Target, the transcriptional regulator MraZ from Marinilabiliaceae: MVTFIGDFECKADAKGRIVLPAAFKKSVGQEEWRFVVRKDLFEKCLVLYPYAYWEEELVNLRQKLNPYKREHKQFLRDFFRASAEISLDGNGRFLIPRRLMDQVEANREVMLVGVDRYIELWSREVYLTMSDNPDVLAGQAEALLGNPKTD

Starting binder: NGFRNSPAGRRLRRRRAVRQYRARVRMYERLIEKLEWFIAVLENGAEEDGEEDAEERADAIRFLEEMLARARESLAELRASQ

This is the structural model for those sequences.
């Protein structure tokens, strides 16, 4: 089973290509060089899936949808138009379409963050600002541990 | 690496490679089926869309069709490698 762990600062080269951190490349092995990238539904980051895990995401999505509901079709249009395929080149680099990078205000300096089965890509500036905000940290703790508090 | 180079070790490596190949083939087959399904879902409401919704639908379908073509190519490459 492939898992992604760790936070890595990365910088795009002159052509906008980013080197996949060695730890992540080792985790996917030599046979997985294609990813799907999409805009996260809630956070200002991109999500990169290896193909096998993206296939699982599509199964989960299909199970939750009623194809006759207009809201679900609207969601699918947004979901898939905010997606792209990317591939690692022979040097382990990848290029994300500018339209997706713009949606998360990412430029040349990014953070690649392993989240078990997928990788998040953040603008370095956005990520560091978010990580220093106490309300964001509290929200992260509540997401992980639940919120048993009564008001 | 004495075991890995032994006849038993070579047979084990070959059997693992066959299982990995079959798993990847099935993954692409399932992916293709899902991509076809999502395309059909999006096509099956086209007459209800306004112009802006129609453009968004076309963009989503274009992405899915590109992914479908790539998945079919990947599956063909896997099968040709055996």
């Amino acid at each position: 089973m492939v898992t992604f762990i760790g936070d890595f600062e990365c910088k795009a080269d002159a052509k906008g290509r980013i080197v996949l951190p060695a730890a992540f490349k080792k985790s996917v092995g030599q046979e997985e060089w294609r990813f799907v990238v999409r805009k996260d539904l809630f956070e200002k980051c991109l999500v990169l899936y290896p193909y096998a895990y993206w296939e699982e995401e599509l199964v989960n999505l299909r199970q939750k949808l009623n194809p006759y509901k207009r809201e679900h079709k609207q969601f699918l249009r947004d979901f898939f138009r905010a997606s792209a395929e990317i591939s690692l080149d022979g040097n382990g680099r990848f290029l994300i379409p500018r339209r997706l990078m713009d949606q998360v205000e990412a430029n040349r300096e990014v953070m690649l963050v392993g989240v078990d089965r997928y990788i998040e890509l953040w603008s370095r500036e956005v990520y560091l600002t978010m990580s220093d905000n106490p309300d964001v940290l509290a929200g992260q703790a509540e997401a992980l541990l639940g919120n048993p508090k009564t008001d | 690496n004495g075991f890995r180079n032994s006849p038993a070790g070579r047979r084990l490596r070959r059997r693992r490679a066959v299982r990995q190949y079959r798993a990847r083939v099935r993954m692409y087959e399932r992916l293709i089926e899902k991509l076809e399904w999502f395309i059909a879902v999006l096509e099956n409401g086209a007459e209800e869309d306004g112009e802006e919704d129609a453009e968004e639908r076309a963009d989503a379908i274009r992405f899915l069709e590109e992914m479908l073509a790539r998945a079919r190519e990947s599956l063909a490459e896997l099968r040709a490698s055996q």

The binder lays two helices, joined by a loop, against a mostly helical site. There the target offers a hydrophobic patch (Y51, W54, L58, L76, F80) bordered by charged residues (R34, E55, R62, R77, R81, E85). All structures and outcomes here come from computation, and none has been checked in the laboratory.

## L64H

Binder L64, in the second helix, packs against target F80. Can histidine do the same job?

Result: The variant comes out far behind in the prediction, with no reliable bound pose. A polar ring probably suits this hydrophobic contact poorly.

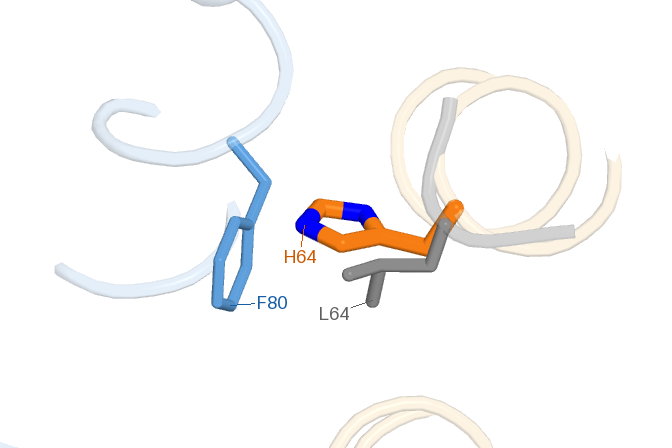
L64H beside target F80, overlaid on the earlier pose, with the old side chain gray, the new one orange and target residues blue. These views use one predicted model apiece and draw its polar contacts as dashes; the discussion ignores those that don't recur across predictions.

## Y28F/L42A/A60G/F63M

Binder Y28 has no steady contact, L42 grazes the target, A60 rests on target R77, and F63 packs against target W54, F80, S83 and A84. What happens when each side chain is trimmed?

Result: Predicted binding is sharply reduced, and no dependable pose emerges. Lost aromatic packing or a helix loosened by glycine could be responsible, but neither is isolated.

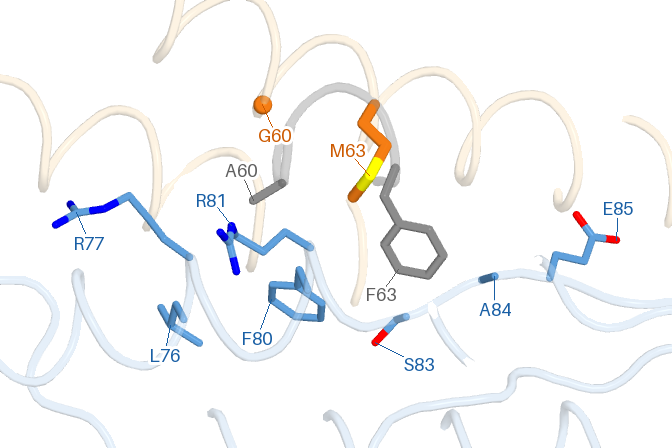
F63M and A60G near target R77, F80, S83 and A84, overlaid on the earlier pose.

## L64V

Valine keeps binder position 64 hydrophobic opposite target F80. Is that enough?

Result: The variant ranks far lower, without a convincing placement. Valine is shorter and less comfortable in helices, so shape likely matters too.

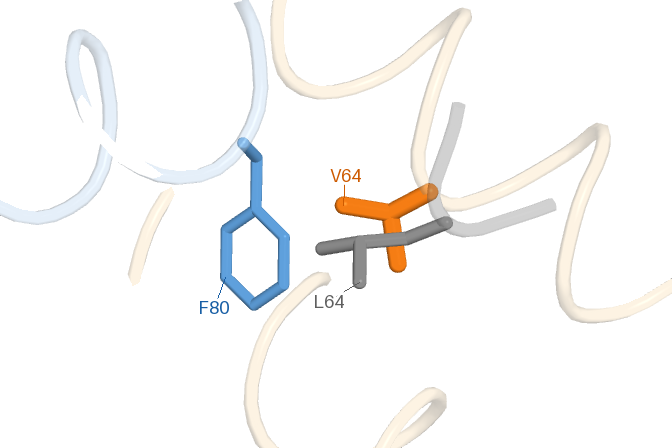
L64V beside target F80.

## L64K

Lysine gives this same binder position a long chain with a charged tip. How does that sit against target F80?

Result: L64K is predicted to be very harmful, leaving the pose uncertain. Burying a charge is a plausible cost.

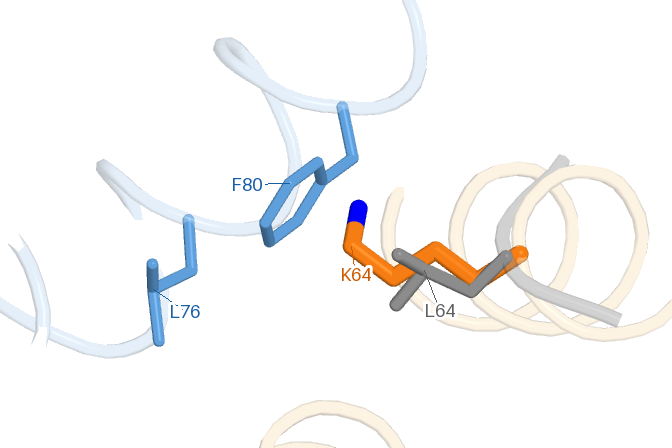
L64K near target L76 and F80, overlaid on the earlier pose.

## R70L

Binder R70 forms a salt bridge with target E85 but lies near the like charge of target R34. What does a neutral leucine bring?

Result: Predicted binding drops steeply, and the model cannot settle on a pose. Leucine offers E85 no polar partner, which may outweigh any relief from repulsion.

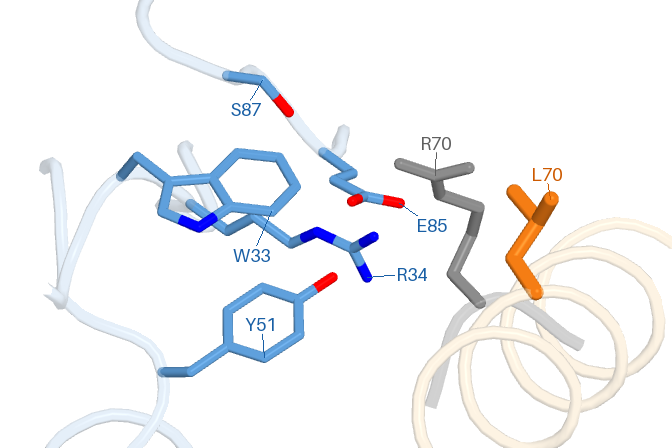
R70L near target R34 and E85, overlaid on the earlier pose.

## S74R

Binder S74, late in the second helix, hydrogen-bonds to target R34. Can arginine take its place?

Result: The mutation is predicted to diminish binding greatly, and no trustworthy pose remains. A bulky positive group may crowd and repel the target's arginine.

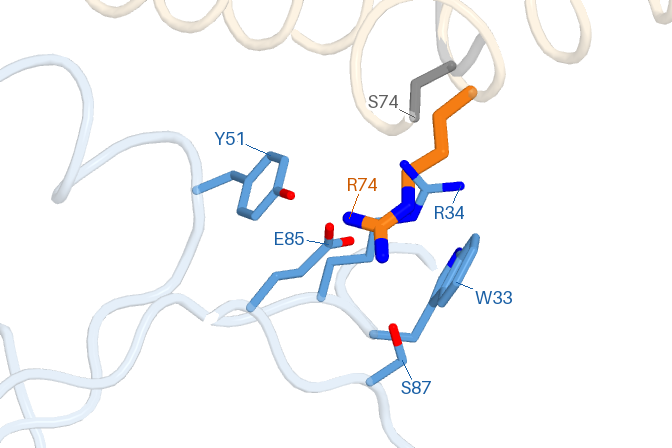
S74R near target R34 and E85, overlaid on the earlier pose.

## R24N/E48A/E56R/L64V

Binder R24 and E48 just brush target E31 and R70, respectively. Binder E56 pairs with target R81, and L64 meets target F80. How does this set fare?

Result: It ranks far lower, with no clear pose. L64V does that alone, so the cost of reversing the charge at 56 is unknown.

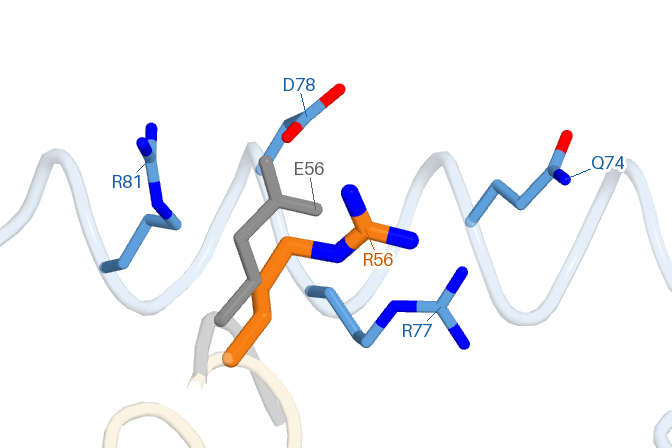
E56R near target R77, D78 and R81, overlaid on the earlier pose.

## R30Y/L42F/D59T/L64A

Binder R30 forms a salt bridge with target E55, L42 and D59 make glancing contacts, and L64 packs on target F80. Can larger rings elsewhere balance a smaller residue at 64?

Result: The prediction puts this variant far behind, its placement unresolved. Alanine may leave a gap at F80, though any of the mutations could contribute.

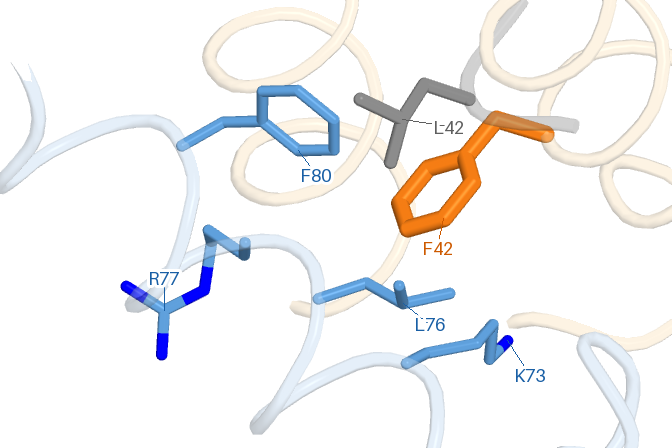
L42F near target K73, L76, R77 and F80.

## R24H/R30L/G45A/L64R

Binder R24 and G45 skim target E31 and K73, respectively, while R30 pairs with target E55 and L64 meets target F80. What follows from changing them together?

Result: Predicted binding is greatly reduced, with no reliable pose. Arginine at 64 is a suspect, given lysine's outcome, but is not tested alone.

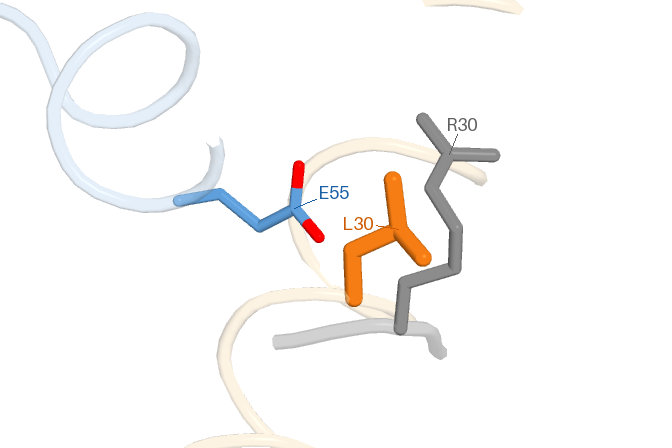
R30L beside target E55, overlaid on the earlier pose.

## E48D

Binder E48, in the loop, only grazes target R70. Does shortening it while keeping the charge matter?

Result: E48D ranks higher and becomes the working design. D48 holds no steady contact with the target, so the contacts do not explain the gain.

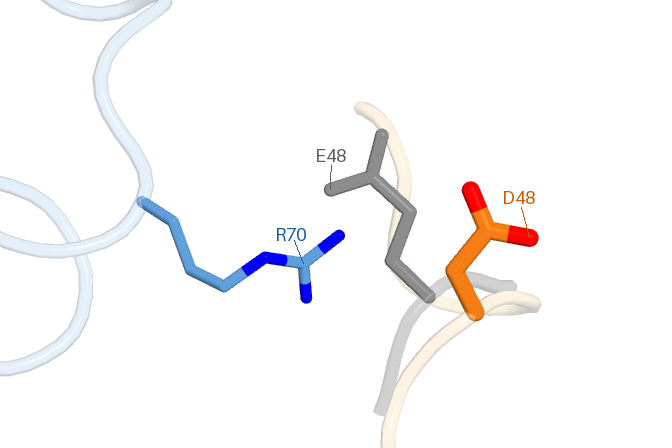
E48D near target R70.

## L42I

In the working design, binder L42 packs against target L76. Will its isomer serve?

Result: Predicted binding is reduced, and leucine stays. I42 still meets L76, but binder R30 loses its packing on target E55, as does binder M67 on target V36. Branching nearer the backbone may shift how the helices sit.

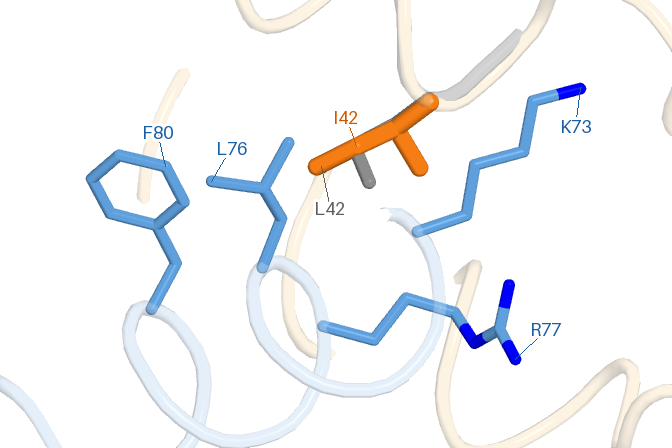
L42I near target K73, L76, R77 and F80.

## K34Q

Binder K34, in the first helix, packs on target L58 and V59 and pairs with target E55, yet sits close to the positive target R62. What does removing its charge do?

Result: K34Q is predicted to boost binding and joins the working design. Q34 keeps the packing, gives up the salt bridge and hydrogen-bonds to R62. Turning repulsion into a hydrogen bond probably more than repays the loss.

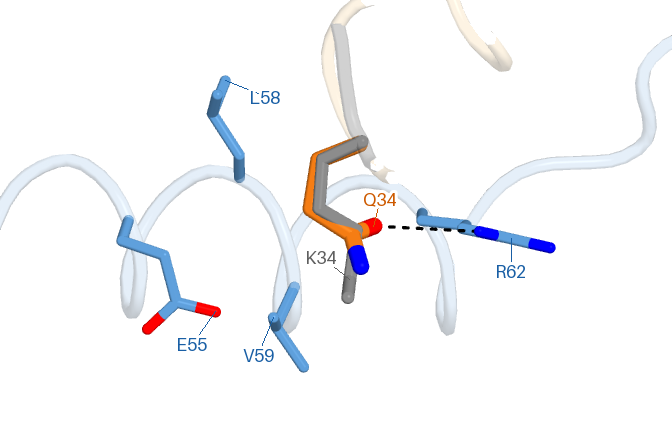
K34Q among target E55, L58, V59 and R62.

## N44A

Binder N44, in the loop, makes a backbone hydrogen bond with target K73. Is its side chain needed?

Result: Predicted binding is essentially unchanged, and the mutation is not adopted here. A44 keeps the bond, as suits a backbone contact, and binder M27 gains packing on target Y51.

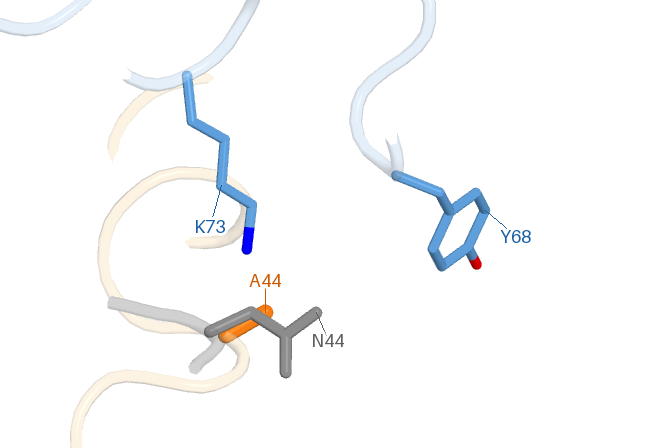
N44A near target Y68 and K73.

## L64D

Aspartate puts a short, negative side chain where binder L64 meets target F80. Does the sign of the charge matter?

Result: The variant ranks far lower and lacks a credible pose. Charge of either sign seems ill suited to this hydrophobic spot.

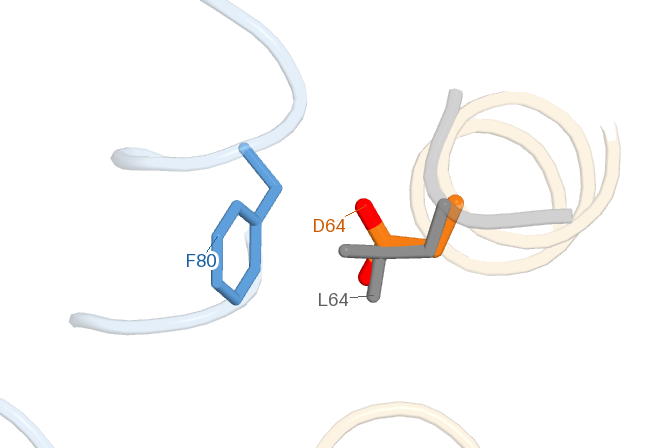
L64D beside target F80, overlaid on the earlier pose.

## G9Y/N44A/A46G/M67K

Binder G9 and A46 have no steady contacts, N44 bonds to target K73, and M67 packs on target V36, Y51 and W54. How does the interface respond?

Result: The variant falls far behind in the prediction. K67 keeps W54 and forms a salt bridge with target E85, but A44 only grazes K73, and binder D53 and R70 lose packing. Charge beside W54 or a more flexible loop might be the cause.

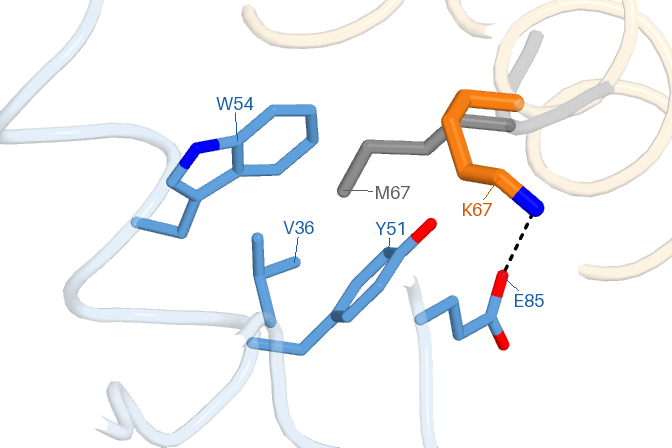
M67K among target V36, Y51, W54 and E85.

## R70H

Binder R70 still pairs with target E85, close to target R34. How does histidine compare?

Result: The swap is predicted to be harmless, though arginine is retained. H70 packs on both residues and hydrogen-bonds to E85, with a backbone bond to R34. Set beside leucine's outcome, this suggests that polar contact matters more than full charge.

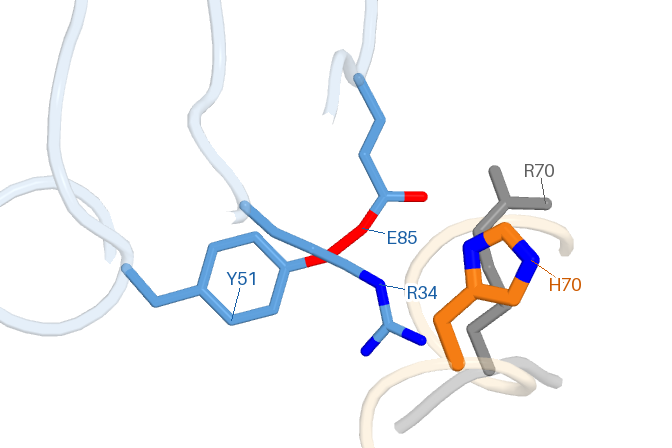
R70H near target R34, Y51 and E85.

## D48L

Binder D48 now lightly brushes target R70. What if this loop position turns hydrophobic?

Result: The variant ranks about level and is not kept. L48 makes no steady contact, so the earlier gain from aspartate probably does not rest on its charge.

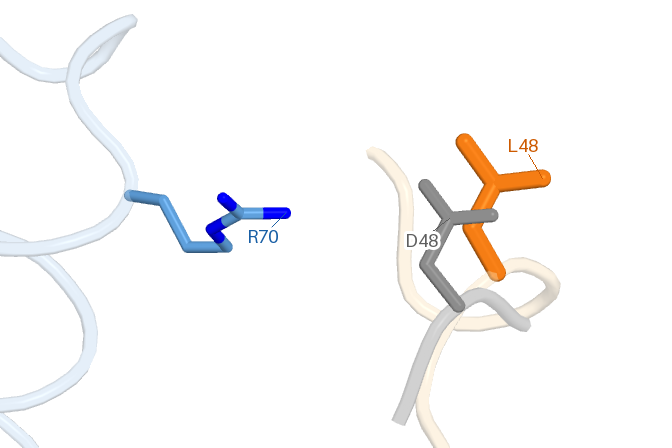
D48L near target R70.

## R30S/N44A/A58R/M67I

Binder R30 pairs with target E55, N44 bonds to target K73, A58 has no steady contact, and M67 packs on target V36, Y51 and W54. What does this combination do?

Result: It comes out ahead in the prediction and becomes the working design. S30 hydrogen-bonds to E55, A44 keeps its backbone bond, and R58 makes no steady contact. I67 packs on target W54 and E85, and binder L31 and L35 gain contact with W54. Uncharged packing there may help, but no single mutation can take the credit.

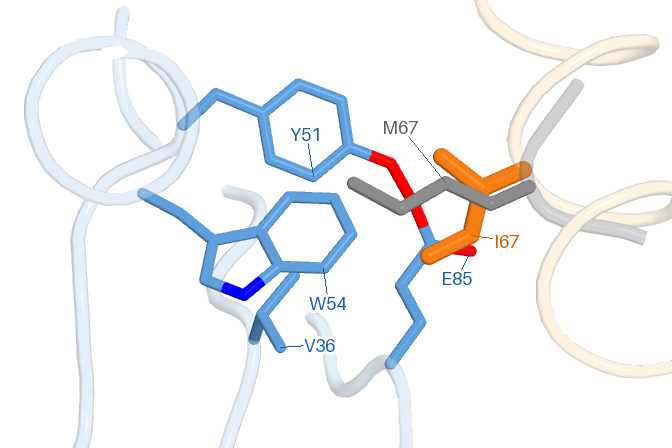
M67I among target V36, Y51, W54 and E85.

## Q34R/L35F/F38L/L64F

Binder Q34 hydrogen-bonds to target R62, L35 packs on target W54, and L64 on target F80. Binder F38 spans target L58, L61, R62, L65, L76 and F80. Can these side chains be exchanged?

Result: Predicted binding is heavily reduced, with no dependable pose, so the working design stands. Renewed repulsion from R62 and a reshaped hydrophobic core are both plausible causes.

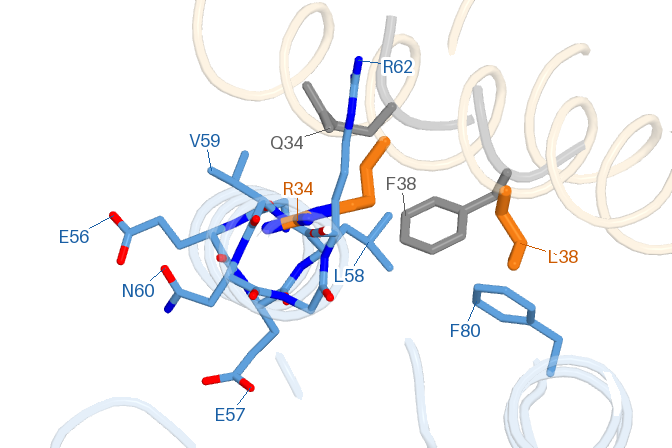
F38L and Q34R near target L58, L61, R62 and F80, overlaid on the earlier pose.

## What the target wants

The best design carries R30S/K34Q/N44A/E48D/A58R/M67I and ranks far above the start, with a confidently predicted interface.

Final binder: NGFRNSPAGRRLRRRRAVRQYRARVRMYESLIEQLEWFIAVLEAGAEDDGEEDAEERRDAIRFLEEILARARESLAELRASQ

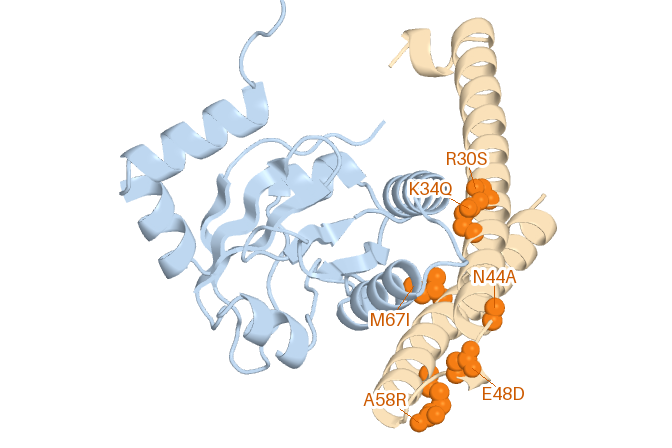
The final complex, with the target pale blue, the binder pale orange and the changed side chains as orange spheres.

The predictions favor a hydrophobic center: binder L31, L35 and I67 on target W54, with the aromatic F38 and F63 and the aliphatic L64 around target F80. Leucine at 64 is the clearest preference, since every variant replacing it ranks far lower. At binder position 42, leucine is preferred to isoleucine.

Around the rim, they favor polar partners: neutral glutamine at binder 34 for target R62, and arginine or histidine at binder 70 for target E85. The final model also pairs acidic binder E33, D53, E56 and D59 with the target's arginines, though none is varied alone. Binder loop positions 44 and 48 appear tolerant.

The predictions argue against polar or shortened side chains facing target F80, leucine at binder 70, and added positive charge beside target R34 or R62.